The target is a GTPase from Thermodesulfobacteriota, or possibly one domain of it.

Target sequence: MFKAILQEIVDQTPGATSIVLMGCDGIAVDSVFRQGTAAEETQAITVEFAAVVKELMHTTQLLSAGALKEVMVKCEQLTIVVEMLSEEYFVALLFDDEANIGKGRYLLRRDAHKLKKELE

Starting minibinder sequence: SIAELVVELRKDIRTLKRVIKILKRVEKESGGEGAEKARKNIRQAIELLKKKQELLPIAIAAYEIEDNN

Predicted structure:
Amino acid sequence: MFKAILQEIVDQTPGATSIVLMGCDGIAVDSVFRQGTAAEETQAITVEFAAVVKELMHTTQLLSAGALKEVMVKCEQLTIVVEMLSEEYFVALLFDDEANIGKGRYLLRRDAHKLKKELE
Amino acid sequence: SIAELVVELRKDIRTLKRVIKILKRVEKESGGEGAEKARKNIRQAIELLKKKQELLPIAIAAYEIEDNN
């Protein structure tokens, strides 16, 4: 079950506002939003971000760099960390506070196998 | 190129069919609000799938015209 895994990651990562399990086609599989988060707007942003991830995957293929593993985008008001699960799926963890980005990255890597197993 | 478009459309169609199966499982395993969100995501996936399926024969026809020139 995806929700429990996603919920634990958000609950253990202070500063994280939301987590979305997303297909590279822009279709959300499951998500958790912290109370007070604009869920509809946040999900719309992650859909647009799926197109960016897909372009990055294409670029890494052209460079013969192997599979894309992680993406981090740091902005003044938002940080997004993406952990690739496969060529078809990724998890995006969104932060409004950068203090615990390292913890969030660790938890994503720790739990990626659990999410991959449920996506089979 | 048009050839790359055809390949990409075929891959997208296969991927969307699989995502819909996964989402139906999420809907069955969820209650109430979770099931409703899954149903919304299923509708979005079906709509995108239909759009890709409509574009594929058009892209194939365009590729065949280009290849013959």

All structures and binding outcomes described here are computed predictions, not measurements.

For this binder, mutating alanine 45 to glycine is predicted to be roughly binding-neutral. Ala45, on the second helix, rests against the target's Ile27, which glycine only grazes, so the methyl group seems to contribute little. The starting design remains the parent sequence, which changes only when a trial improves on it.

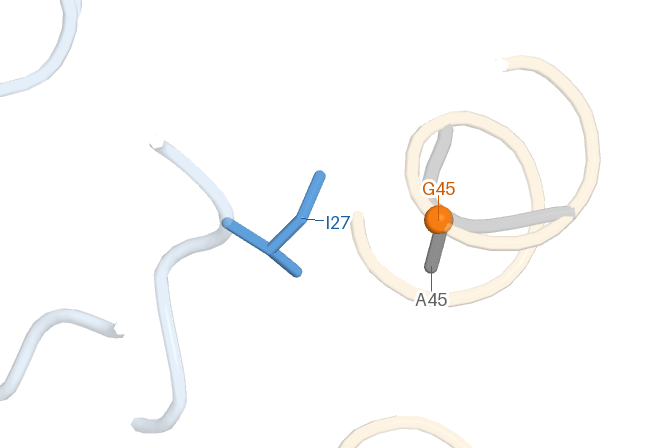
Alanine 45 to glycine beside Ile27, with the old side chain in gray, the new one in orange and target residues in blue. In every panel, a dashed line is a polar contact in that particular model; the description keeps to bonds found in a majority of the models.

With threonine 15 to phenylalanine and arginine 25 to lysine, both on the first helix, predicted affinity falls. Thr15 touches the target's Glu88, while the larger ring also reaches Gly23, Asp25 and Tyr89. Lys25 lies against the target's Met1 but gives up arginine's hydrogen bond to the Glu118 backbone. The binder's Glu8 and Lys11 also lose their salt bridges to Lys54 and Glu87. These polar losses may outweigh the added packing.

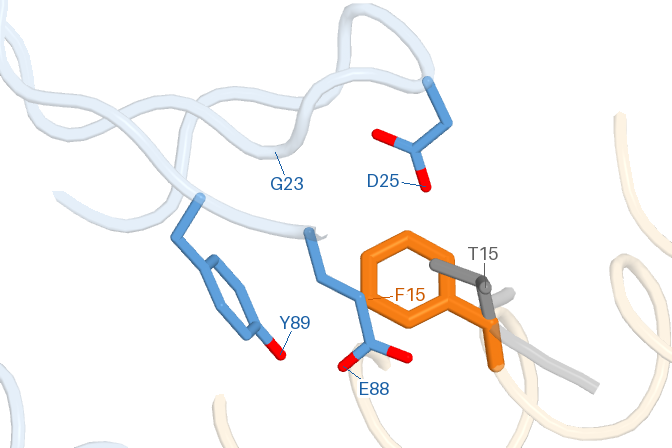
Threonine 15 to phenylalanine, with the target's Gly23, Asp25, Glu88 and Tyr89.

Swapped into the parent sequence, arginine 18 to glutamate severely impairs predicted binding. Arg18, on the first helix, forms a salt bridge with the target's Glu88 and a hydrogen bond to the Leu119 backbone. The variant cannot be placed reliably on the target, plausibly because glutamate supplies neither interaction and would repel Glu88.

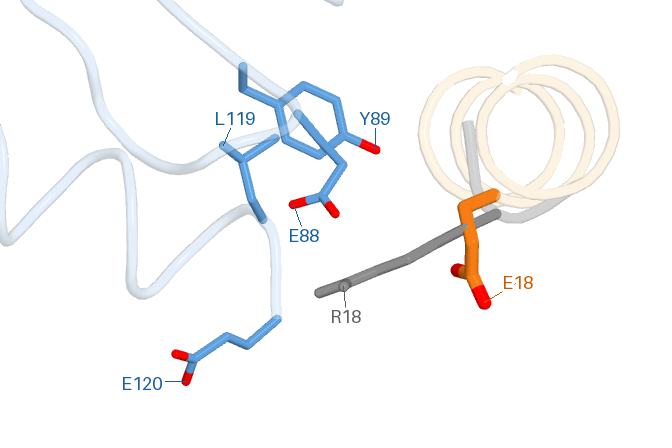
Arginine 18 to glutamate, with the target's Glu88, Tyr89, Leu119 and Glu120.

The variant combining leucine 23 to asparagine with arginine 25 to leucine is predicted to bind much more weakly than the parent sequence. Leu23, on the first helix, makes a hydrophobic contact with the target's Val29, and Arg25 bonds to the Glu118 backbone. Asparagine is polar and leucine's side chain cannot donate a hydrogen bond, so either could be responsible. No dependable bound arrangement emerges.

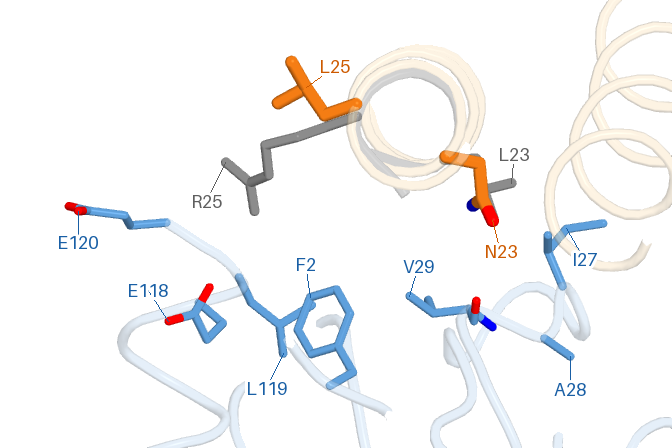
Leucine 23 to asparagine and arginine 25 to leucine, overlaid on the parent's pose near the target's Phe2, Val29 and Glu118.

Engineered into the parent sequence, lysine 11 to alanine and asparagine 41 to leucine greatly loosen modelled binding. Lys11 pairs with the target's Glu87, while Asn41, on the second helix, sits against Ala28 and hydrogen bonds to its backbone. Neither replacement can make those polar interactions, and the variant's position on the target becomes uncertain.

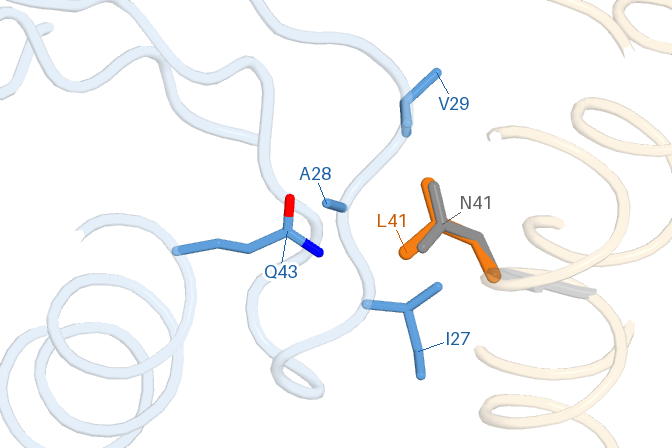
Asparagine 41 to leucine, overlaid on the parent's pose beside the target's Ile27, Ala28, Val29 and Gln43.

For this binder, glutamate 8 to aspartate makes little predicted difference. Glu8 forms a salt bridge with the target's Lys54, whereas the shorter aspartate holds no consistent contact. That bridge appears dispensable, as solvent-exposed charge pairs often are.

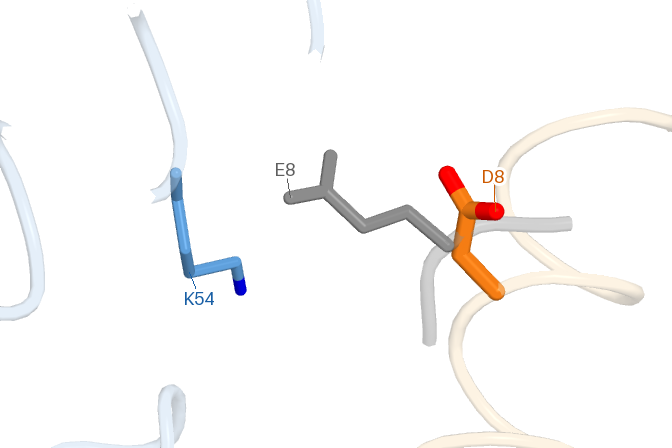
Glutamate 8 to aspartate, with the target's Lys54.

With leucine 23 to phenylalanine and glutamine 44 to arginine, predicted affinity drops sharply. In the parent sequence, Leu23 meets the target's Val29, and Gln44 only brushes Ile27. The variant has no trustworthy pose. A rigid ring may fit poorly where leucine sat, but the new charge at position 44 could also matter.

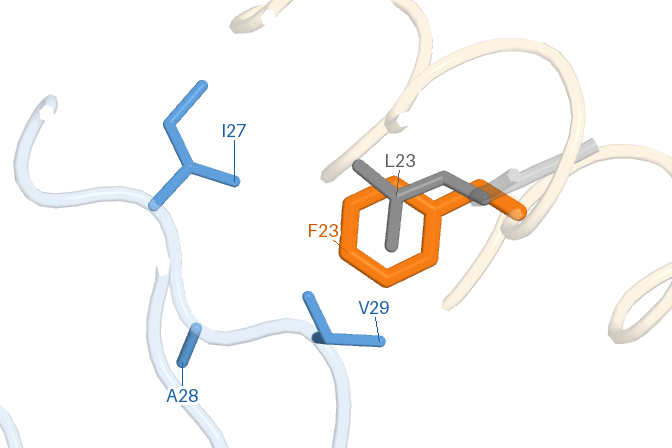
Leucine 23 to phenylalanine, with the target's Ile27, Ala28 and Val29.

Swapped in together, aspartate 12 to glutamate and leucine 23 to tyrosine badly impair predicted binding. Asp12 forms a salt bridge with the target's Lys54, and glutamate keeps the charge on a longer side chain. Tyrosine again puts a ring where leucine met Val29, making it the likelier cause, though the complex is too uncertain to show this.

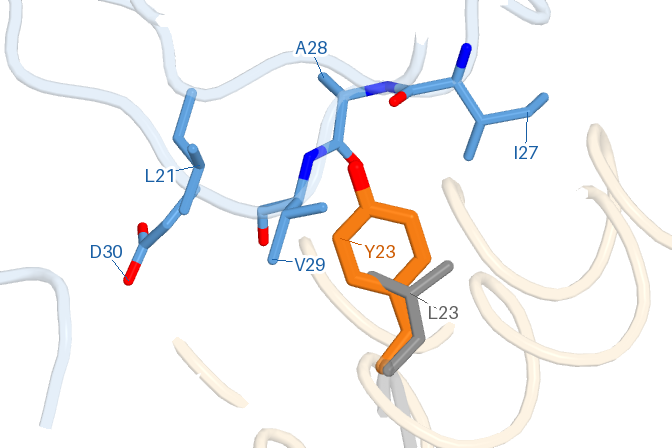
Leucine 23 to tyrosine, overlaid on the parent's pose near the target's Leu21, Ile27, Ala28, Val29 and Asp30.

The variant carrying only leucine 23 to asparagine is expected to bind far more weakly than the parent sequence. This mutation alone is enough to leave the binder without a reliable pose. Asparagine is close to leucine in size, so the contact with the target's Val29 probably depends on hydrophobic character.

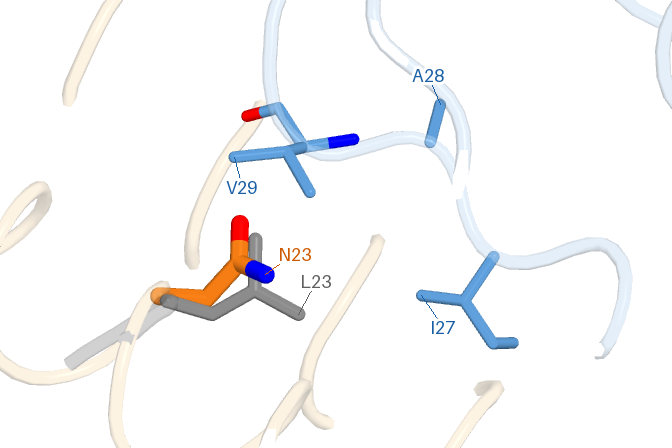
Leucine 23 to asparagine, overlaid on the parent's pose beside the target's Ile27, Ala28 and Val29.

Engineered into the parent sequence, valine 26 to leucine loosens predicted binding. Val26, on the first helix, packs against the target's Phe2, and leucine keeps that contact while also reaching Val29. The contacts do not explain the loss, though the site may prefer a compact side chain.

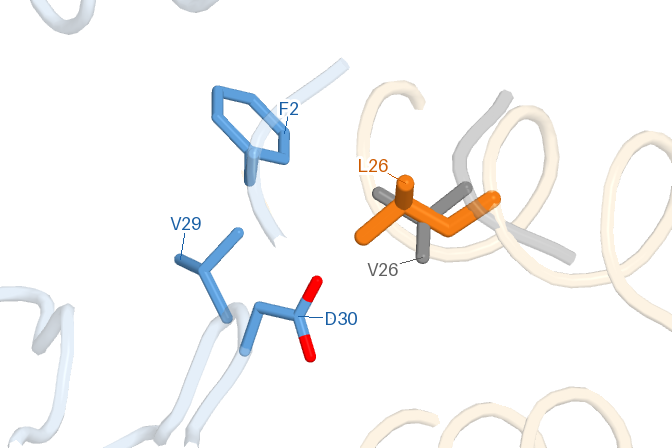
Valine 26 to leucine, with the target's Phe2, Val29 and Asp30.

For this binder, leucine 23 to phenylalanine with asparagine 41 to methionine is predicted to hinder binding severely. The pair alters the packing against the target's Val29 and removes the amide that bonds to the Ala28 backbone. With no credible pose for the variant, the two effects cannot be separated.

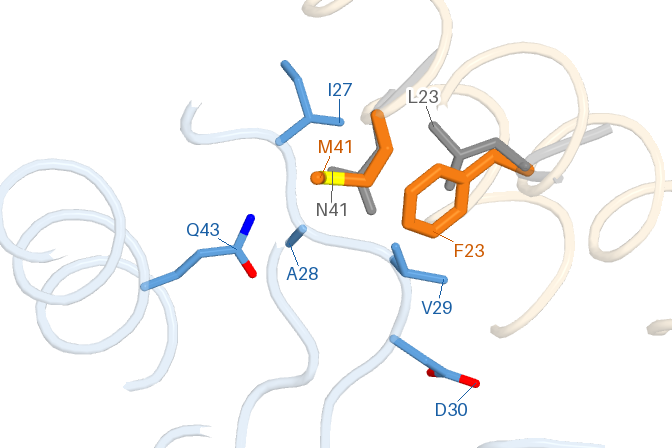
Leucine 23 to phenylalanine and asparagine 41 to methionine, overlaid on the parent's pose near the target's Ala28 and Val29.

With threonine 15 to aspartate and alanine 45 to valine, modelled affinity falls steeply. Thr15 lies against the target's Glu88, where a negative charge could be repelled, and Ala45 lies against Ile27, where a branched side chain may lack room. Both explanations are tentative, since the bound arrangement is unresolved.

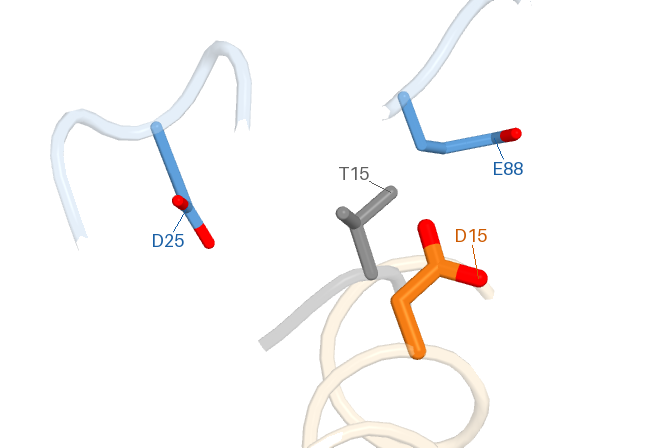
Threonine 15 to aspartate, with the target's Asp25 and Glu88.

Swapped into the parent sequence, isoleucine 22 to valine and valine 26 to lysine impair predicted binding. Val22 keeps isoleucine's contacts with the target's Phe2 and Leu119. Lys26 leaves Phe2, instead forming a salt bridge with Asp30 and a hydrogen bond to the Val29 backbone. Elsewhere, the binder's Arg18 gains packing against Glu88 and Arg25 bonds to the Glu120 backbone, while Asn41 loses its packing against Ala28. The new interactions may not repay the thinner hydrophobic cover over Phe2.

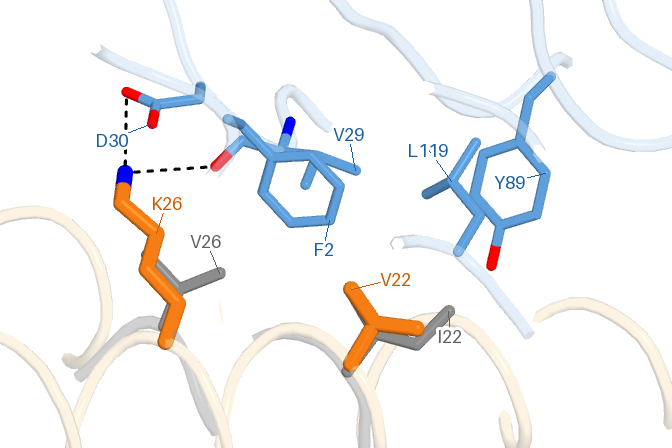
Isoleucine 22 to valine and valine 26 to lysine, with the target's Phe2, Val29, Asp30, Tyr89 and Leu119.

The asparagine 41 to alanine variant is predicted to bind much more weakly than the parent sequence. Alanine cannot reproduce the side-chain hydrogen bond to the target's Ala28 backbone, and no convincing pose remains. Together with the leucine and methionine trials, this suggests that the amide anchors the second helix.

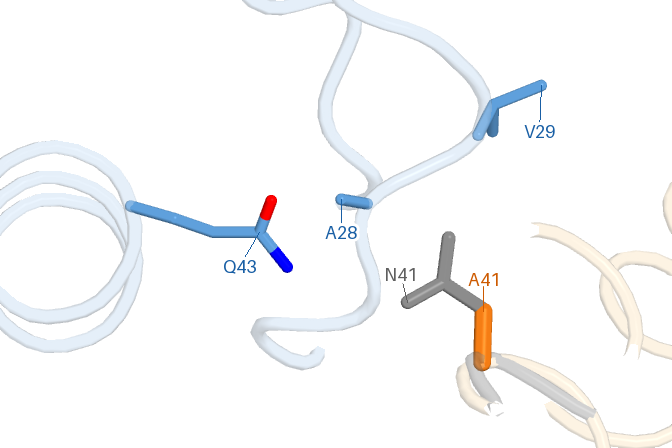
Asparagine 41 to alanine, overlaid on the parent's pose beside the target's Ala28, Val29 and Gln43.

Engineered in together, lysine 11 to isoleucine and alanine 45 to tryptophan drastically loosen predicted binding. Isoleucine cannot keep the salt bridge to the target's Glu87, and tryptophan adds great bulk where alanine met Ile27. The variant cannot be positioned with confidence. Crowding would fit the tolerance of glycine at position 45, but the lost charge may contribute.

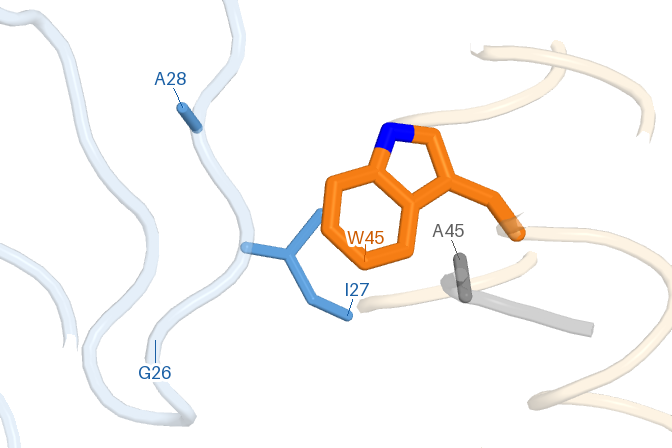
Alanine 45 to tryptophan, with the target's Gly26, Ile27 and Ala28.

For this binder, leucine 16 to glycine with leucine 48 to glutamate is expected to hinder binding greatly. Leu16 packs against the target's Asp25 and Leu48 against Ile27, and their replacements scarcely reach those partners. The binder's Gln44 now meets Ile27, but Asn41 loses its packing against Ala28. Reduced burial of this target loop is a likely cause, and glycine may also destabilize the first helix.

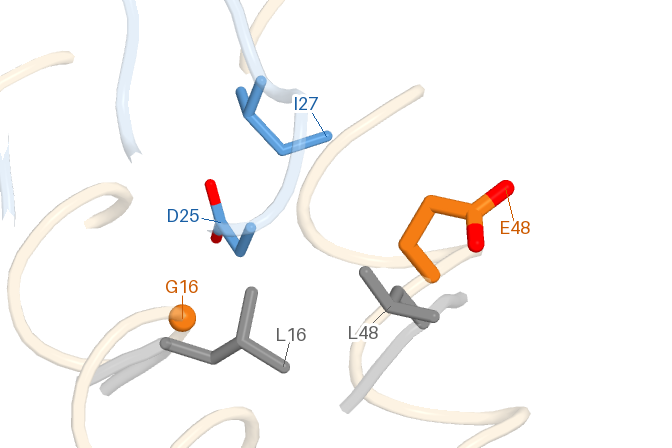
Leucine 16 to glycine and leucine 48 to glutamate, with the target's Asp25 and Ile27.

With aspartate 12 to serine, predicted affinity rises. The salt bridge to the target's Lys54 gives way to a hydrogen bond with its Asp25. A neutral hydroxyl probably suits this spot because it can donate to Asp25, which an acidic side chain would repel. This variant becomes the parent sequence.

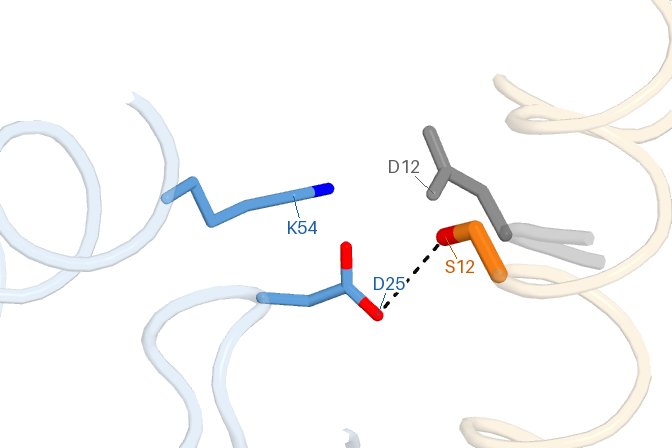
Aspartate 12 to serine, with the target's Asp25 and Lys54.

Swapped into this new parent sequence, arginine 18 to lysine and valine 19 to threonine boost predicted binding. In the Ser12 parent, Arg18 bonds to the target's Leu119 backbone but no longer bridges to Glu88. Lys18 trades that bond for a Glu88 salt bridge and packing against Tyr89. Val19 touches the target's Ile27 and Tyr89, and the similarly shaped threonine keeps the Ile27 contact while hydrogen bonding with Tyr89, including a backbone-mediated bond. The binder's Thr15 also gains a hydrogen bond to Glu88. This polar network plausibly explains the gain, though neither mutation is tested alone. Both are kept.

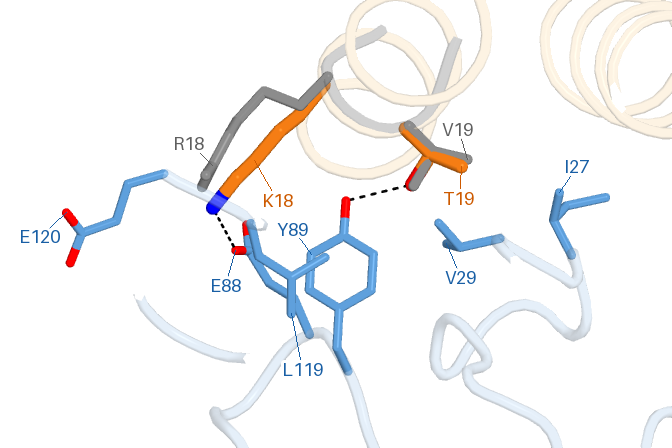
Arginine 18 to lysine and valine 19 to threonine, with the target's Ile27, Val29, Glu88, Tyr89, Leu119 and Glu120.

The best design overall carries Ser12, Lys18 and Thr19. It is predicted to bind far better than the starting design, with a confidently modelled interface.

Final sequence: SIAELVVELRKSIRTLKKTIKILKRVEKESGGEGAEKARKNIRQAIELLKKKQELLPIAIAAYEIEDNN

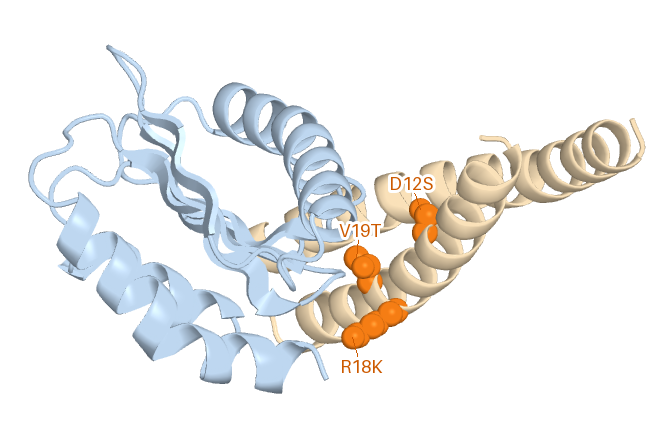
The final complex, with the target in pale blue, the binder in pale orange and side chains that differ from the start as orange spheres.

The predictions favor a binder that covers the target's hydrophobic patch with modest aliphatic side chains: Ile22 against Phe2 and Leu119, Leu23 against Val29, Val26 against Phe2, and Leu48 and a small residue at position 45 against Ile27. Around that patch they favor hydrogen bond donors and positive charge: Ser12 for the target's Asp25, Thr15 and Lys18 for Glu88, Thr19 for Tyr89, Arg25 for the Glu118 and Glu120 backbone, and Asn41 for the Ala28 backbone. Salt bridges to the target's Lys54 appear expendable.

Single mutations argue most clearly against a negative charge at binder position 18, a polar residue at 23, loss of the amide at 41 and a longer side chain at 26. On the weaker evidence of paired mutations, the predictions also disfavor aromatic rings at 15 and 23, aspartate at 15, bulk at 45, and giving up the leucines at 16 and 48.